Designing a minibinder against a Prochlorococcus bacteriocin immunity protein

The site on this Prochlorococcus bacteriocin immunity protein posed a mixed chemical problem: aromatic and aliphatic side chains lay among acidic groups and exposed loop backbone. A binder had to cover the oily surface without leaving its polar neighbors stranded. All structures and outcomes here were computed, and no affinity was measured.

Target sequence: MNQTYFDELFERWQAADEVDAETLQLIKDTVRFTQETSDDSLRGHARQLLSDVYHLPSTPQEMALIGEALEGTGTAPPEIPPEDNGYGL

Starting binder, 90 residues: NSEIEIIREEIEIWRERLEYKKARAENKVEIIEELEERIADADDDDDDEDKYRLDLYYNTLNLKLLLKNIRRSERFLRELEEELEEAEAA

In silico complex, binder last:
């Protein structure tokens, strides 16, 4: 999986206005990209994108949909951090 | 009134989440500014310039997604505040 494929994932993310069935597949495809890419820089950006997705959807329904998508990949959902992770880079 | 108290508690939770998202956006702006500075300072021999440009590109896209989420969260918070006003007027 390469940069062209990752750019298509970002375009799909830019088009996503809500967490729905298409967004669930997009999450799964992004997780798969982090697992299969040989490019460490692209993997890092994909992981950042996934981390931000967990903080972007705010309703319990959206969080449940995200958790369901990640369960199918064997990835545990990340906790919502109470800490200042944005400041602790 | 317990309904009013529930709405007030939701508003506080969503305000805290919104402040967290804004703090993340500010951090992304700082990262982007640092990358822009490194690109501006790069000379012909800087092997990392292409990496900085790629990082800048994806951080900029990520910031756009985060800003879109912030606007959506602000809209949702306004809707809760309107719901509270209606409950208090009843």

Binder helix 2 initially set Tyr58, Leu61 and Leu65 against the patch around target Phe10, while helix 1 reached target Asp52 and the loop beyond it. Each mutant was compared with the working design, the best up to that point.

Lys64Tyr with Ser73Ala, both in helix 2, weakened predicted binding. The original residues had only grazed target Gln14 and Ser58, respectively. The mutant could not be placed reliably on the target, so neither its contacts nor the responsible mutation could be identified.

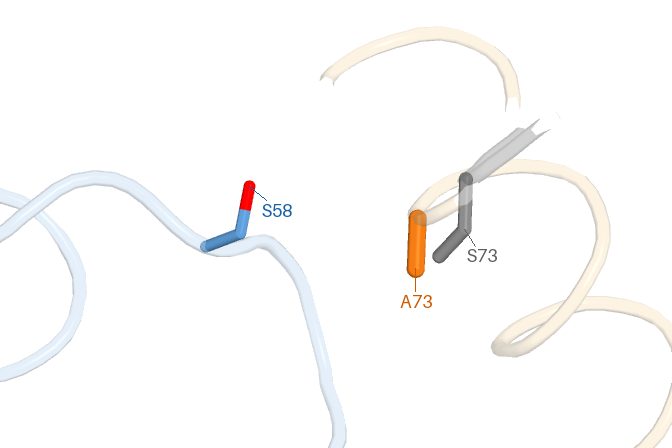
Ser73Ala beside target Ser58, with the old side chain gray, the new one orange and target residues blue. Only one of the repeated predictions is pictured each time, with dashes for its possible hydrogen bonds; the description keeps to bonds found in a majority of the models.

Tyr57His with Lys64Arg improved the modelled interface, and the pair entered the working design. In helix 2, His57 hydrogen-bonded to target Asp7, which tyrosine had hardly reached, and Arg64 lay against target Gln14. Binder Lys68 lost its salt bridge to target Asp17. Either new contact could have helped, but the mutations were not tested separately.

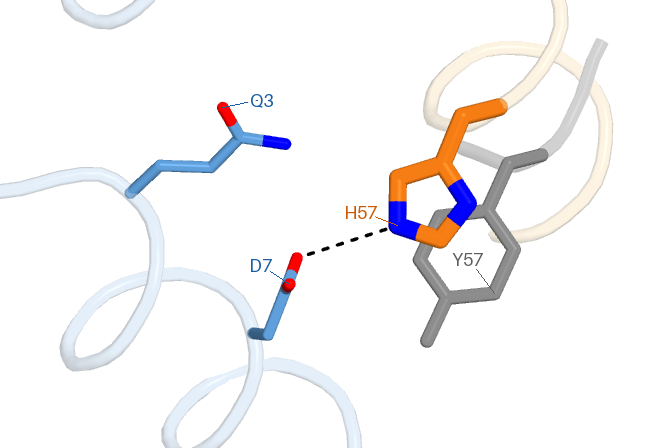
Tyr57His with target Gln3 and Asp7.

Arg72Glu made predicted binding weaker. Arginine at this helix 2 position had brushed target Glu18 and Leu56, whereas glutamate put a negative charge near target Asp17. Repulsion was a likely cause, although binder His57 also lost its bond to target Asp7.

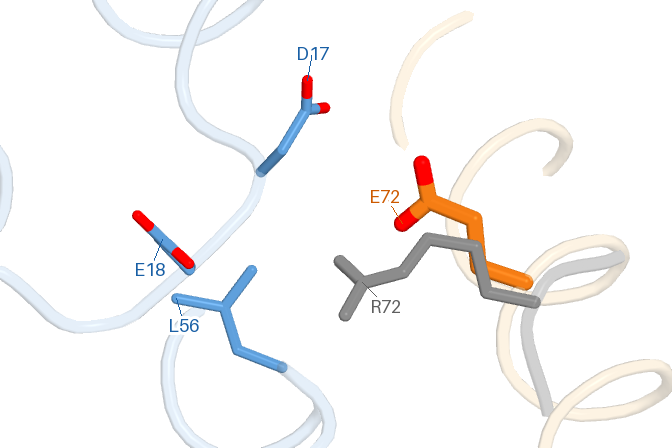
Arg72Glu with target Asp17, Glu18 and Leu56.

Ile13Val left the modelled interface essentially unchanged and was not kept. Neither side chain at this helix 1 position made lasting contact with the target.

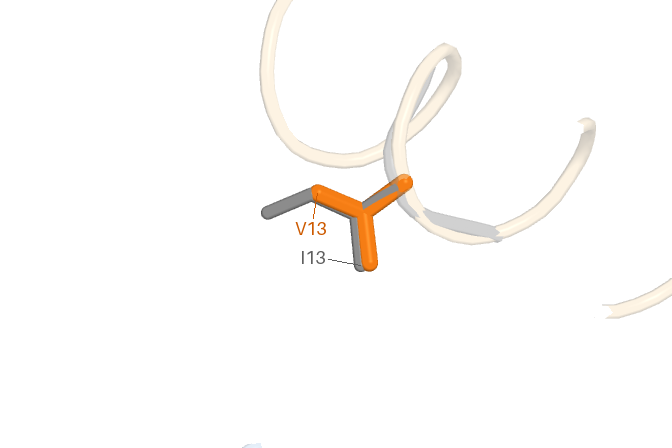
Ile13Val, with the old binder laid onto the new pose and no target residue close enough to be drawn.

With Leu61Ile, the modelled interface deteriorated. Leucine had rested on target Phe10, and isoleucine touched both Phe10 and Gln14, but binder His57 and Tyr58 lost contacts with target Asp7. Branching closer to the backbone may have disturbed the seating of helix 2.

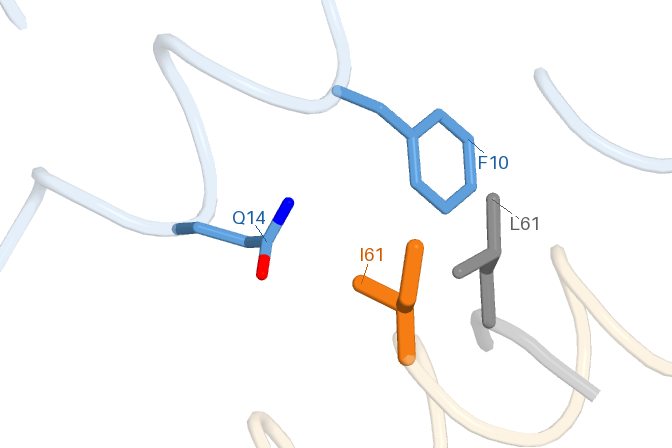
Leu61Ile with target Phe10 and Gln14.

Leu54Tyr also weakened predicted binding. In helix 2, the ring pressed against target Gln3 and Leu42, which leucine had only skimmed, while the bond from binder His57 to target Asp7 disappeared. The extra bulk may have come at that neighbor's expense.

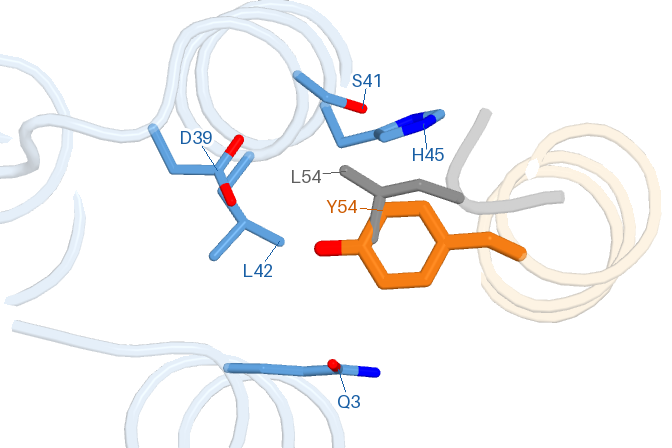
Leu54Tyr with target Gln3, Ser41, Leu42 and His45.

Glu16Arg made no real difference to predicted binding and was set aside. Glutamate in helix 1 had grazed target Pro81, and arginine only brushed Pro81, Pro82 and Glu83, so the reversed charge found no firm partner.

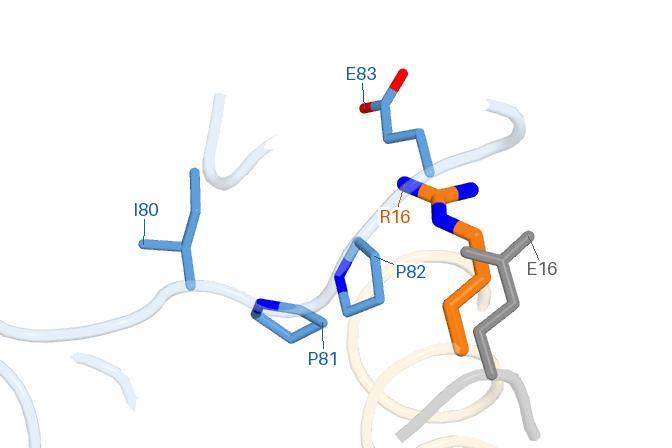
Glu16Arg near target Pro81, Pro82 and Glu83.

Asn62His strengthened predicted binding and joined the working design. Asparagine had lain against target Phe10; histidine kept that contact, added Gln48 and hydrogen-bonded to Asp52. A ring able both to pack and to donate a hydrogen bond plausibly suited this boundary between oily and acidic surface. In helix 1, binder Arg24 and Lys28 gained salt bridges to target Asp84, with Lys28 leaving Asp52.

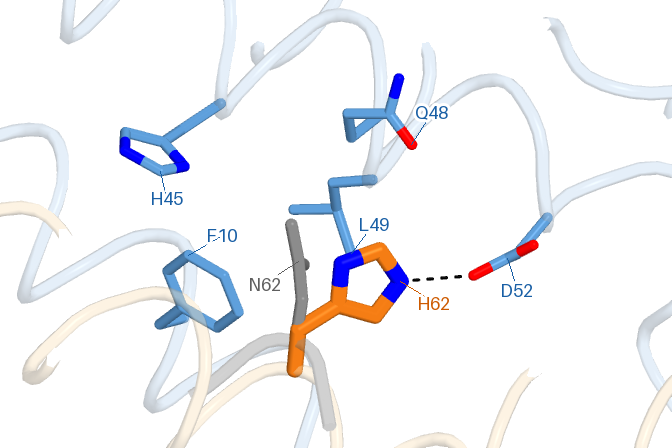
Asn62His with target Phe10, Gln48 and Asp52.

After Lys28His, the modelled interface was about as good as before, and the working design stood. The shorter, mostly neutral histidine gave up lysine's salt bridge to target Asp84, and binder Arg24 lost its own. These links to the target's tail therefore seemed dispensable.

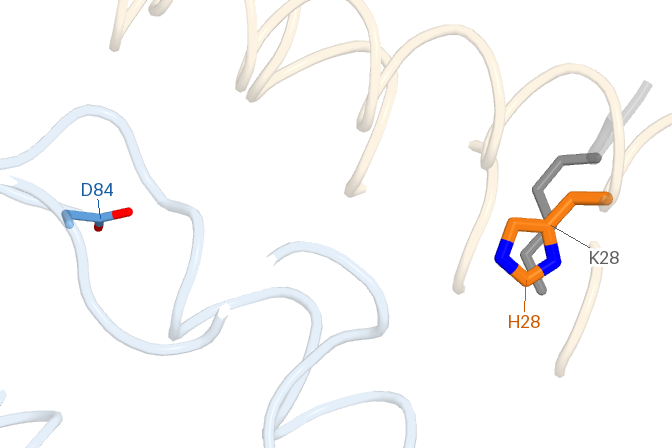
Lys28His with target Asp84.

Ile31Val with Phe76Tyr left predicted binding level, and neither was retained. Valine in helix 1 lost isoleucine's contacts with target Asp84, Gly86 and Leu89. Tyrosine in helix 2 kept phenylalanine's contact with target Thr59 and added Ser58. Both changes may have been minor, or they may have cancelled.

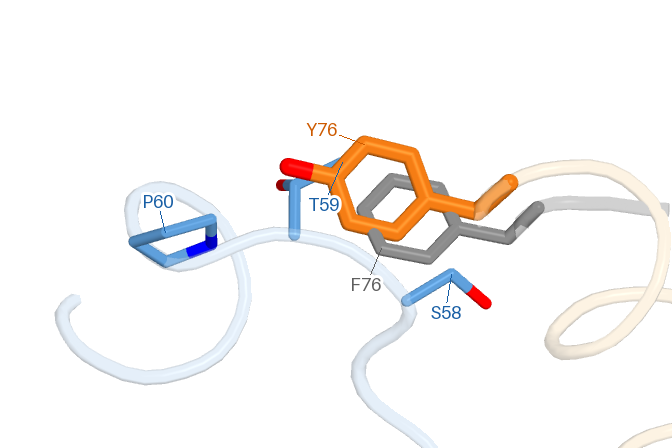
Phe76Tyr with target Ser58, Thr59 and Pro60.

Predicted binding became weaker with Leu65Met. Leucine in helix 2 had covered target Trp13 and Gln14, and methionine reached Phe10 and Leu49 as well. The wider contact did not explain the result, though ordering a flexible side chain may have carried a cost.

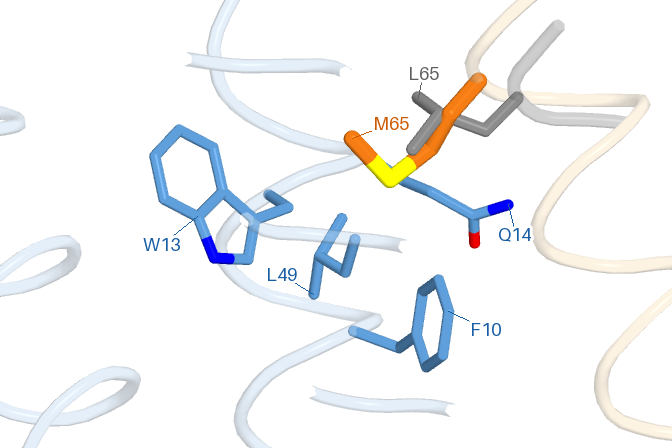
Leu65Met with target Phe10, Trp13, Gln14 and Leu49.

Leu61Phe made the modelled interface deteriorate sharply. Both side chains lay against target Phe10, while binder Lys51 and Lys68 lost hydrogen bonds to the backbone of target Tyr87 and Trp13, respectively. Those losses hardly explained so large a decline. Together with the isoleucine result, it suggested a space suited to leucine's particular shape.

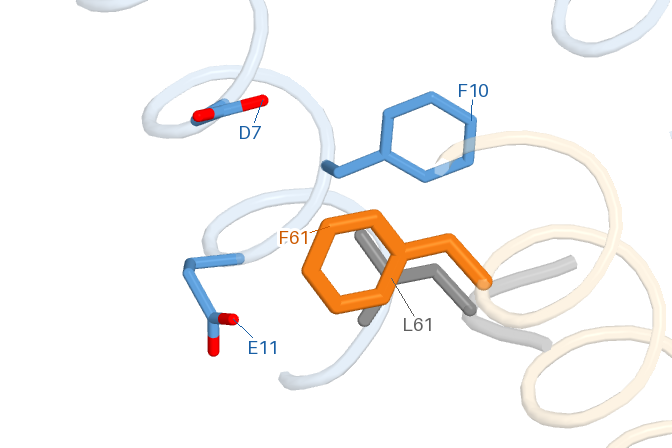
Leu61Phe with target Asp7, Phe10 and Glu11.

Tyr20Phe with Arg72Leu had little net effect on predicted binding and was not adopted. Phe20 in helix 1 kept target His55 but lost Pro81. Arg72 had by then bonded to the backbone of target Asp17 and paired with Glu62; leucine instead lay against Asp17 and Pro57 as the binder shifted. A positive charge there thus appeared optional, at least in this combination.

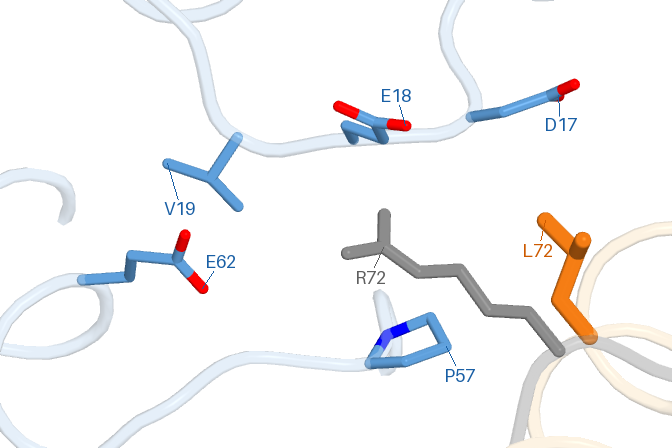
Arg72Leu with target Asp17, Pro57 and Glu62.

Leu54Ile with Arg64Gly weakened predicted binding. Isoleucine lost leucine's contact with target Leu42, glycine abandoned target Gln14, and binder His57 again let go of target Asp7. Glycine also tends to destabilize helices, but the blame could not be divided between the mutations.

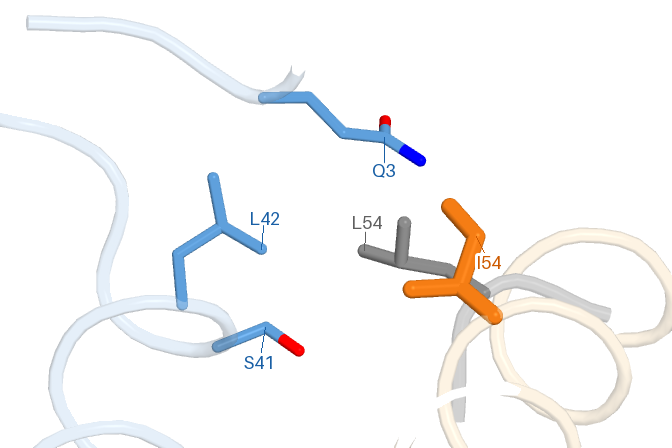
Leu54Ile with target Gln3, Ser41 and Leu42.

Asp55Met with Phe76Val made predicted binding much weaker. Binder Asp55 in helix 2 had hydrogen-bonded to target His45, whereas methionine kept only the packing against target Tyr87. The smaller Val76 lost target Thr59, and the binder shifted. Losing a polar anchor, an aromatic contact or both could have been responsible.

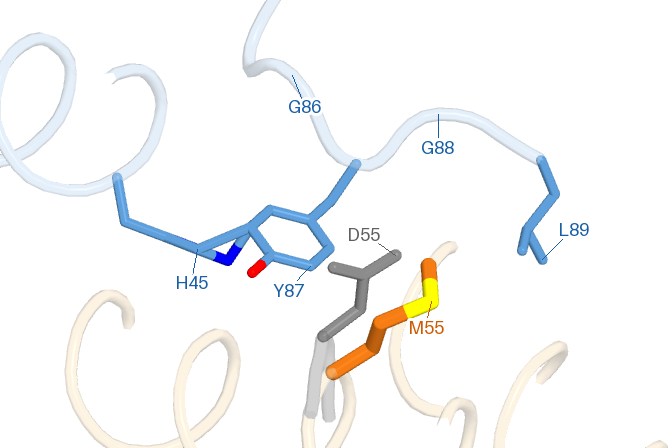
Asp55Met with target His45, Gly86 and Tyr87.

The modelled interface improved with Leu65Trp, which became part of the working design. Tryptophan kept target Trp13, gave up Gln14 and extended to Leu49, Asp52 and Val53, while binder Tyr20 and Lys21 settled against target Leu56. Since methionine had also reached Leu49 without benefit, the broad, rigid ring probably mattered more than reach alone.

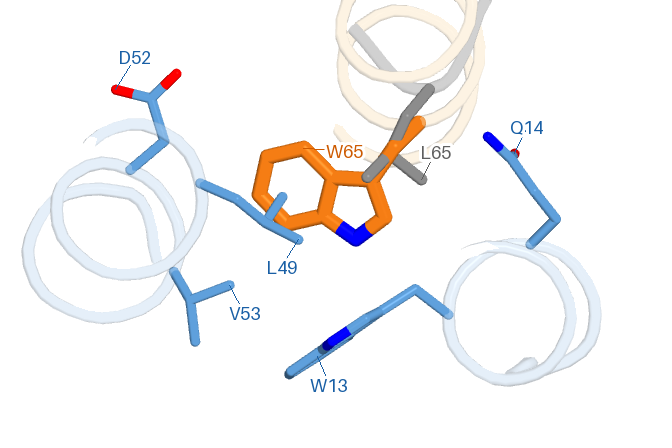
Leu65Trp with target Trp13, Leu49, Asp52 and Val53.

Lys21Tyr brought no clear change in predicted binding and was left out. Lysine in helix 1 had bonded to target Ser58 and the backbone of Leu56 and Pro57. Tyrosine bonded to the backbone of Asp52 and Leu56 and lay against His55. The binder shifted and its Trp14 left target Ser58, Thr59 and Pro60, so gains and losses apparently balanced.

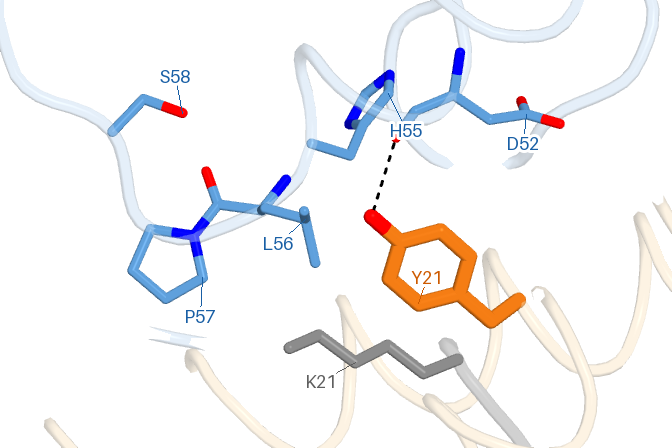
Lys21Tyr with target Asp52, His55, Leu56, Pro57 and Ser58.

The best design overall carried Tyr57His, Asn62His, Lys64Arg and Leu65Trp, all in helix 2. Its interface was modelled with confidence, and its predicted binding was far stronger than that of the starting binder.

Final sequence: NSEIEIIREEIEIWRERLEYKKARAENKVEIIEELEERIADADDDDDDEDKYRLDLHYNTLHLRWLLKNIRRSERFLRELEEELEEAEAA

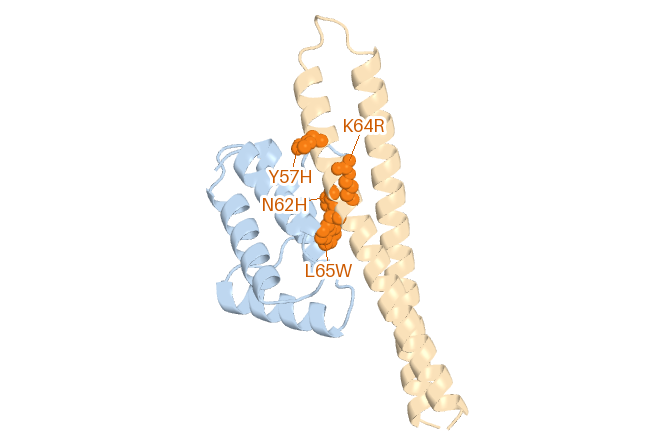
The final complex, with the target pale blue, the binder pale orange and side chains that differ from the start shown as orange spheres.

The predictions favored a binder anchored by helix 2, with leucine at 61 against target Phe10, tryptophan at 65 across target Trp13, Leu49 and Val53, and histidine at 62 bonding to target Asp52. Binder Tyr58, never varied, covered target Phe6, Phe10, Leu42 and His45. His57 toward target Asp7 and Arg64 against target Gln14 were favored as a pair. Binder Leu54 was worth preserving, as were Asp55 and an aromatic residue at 76, though the evidence for those two came from double mutants. The helix 1 positions tried were more forgiving. The predictions argued against isoleucine and especially phenylalanine at 61, methionine at 65, tyrosine at 54 and a negative charge at 72, even where the new side chain touched more of the target.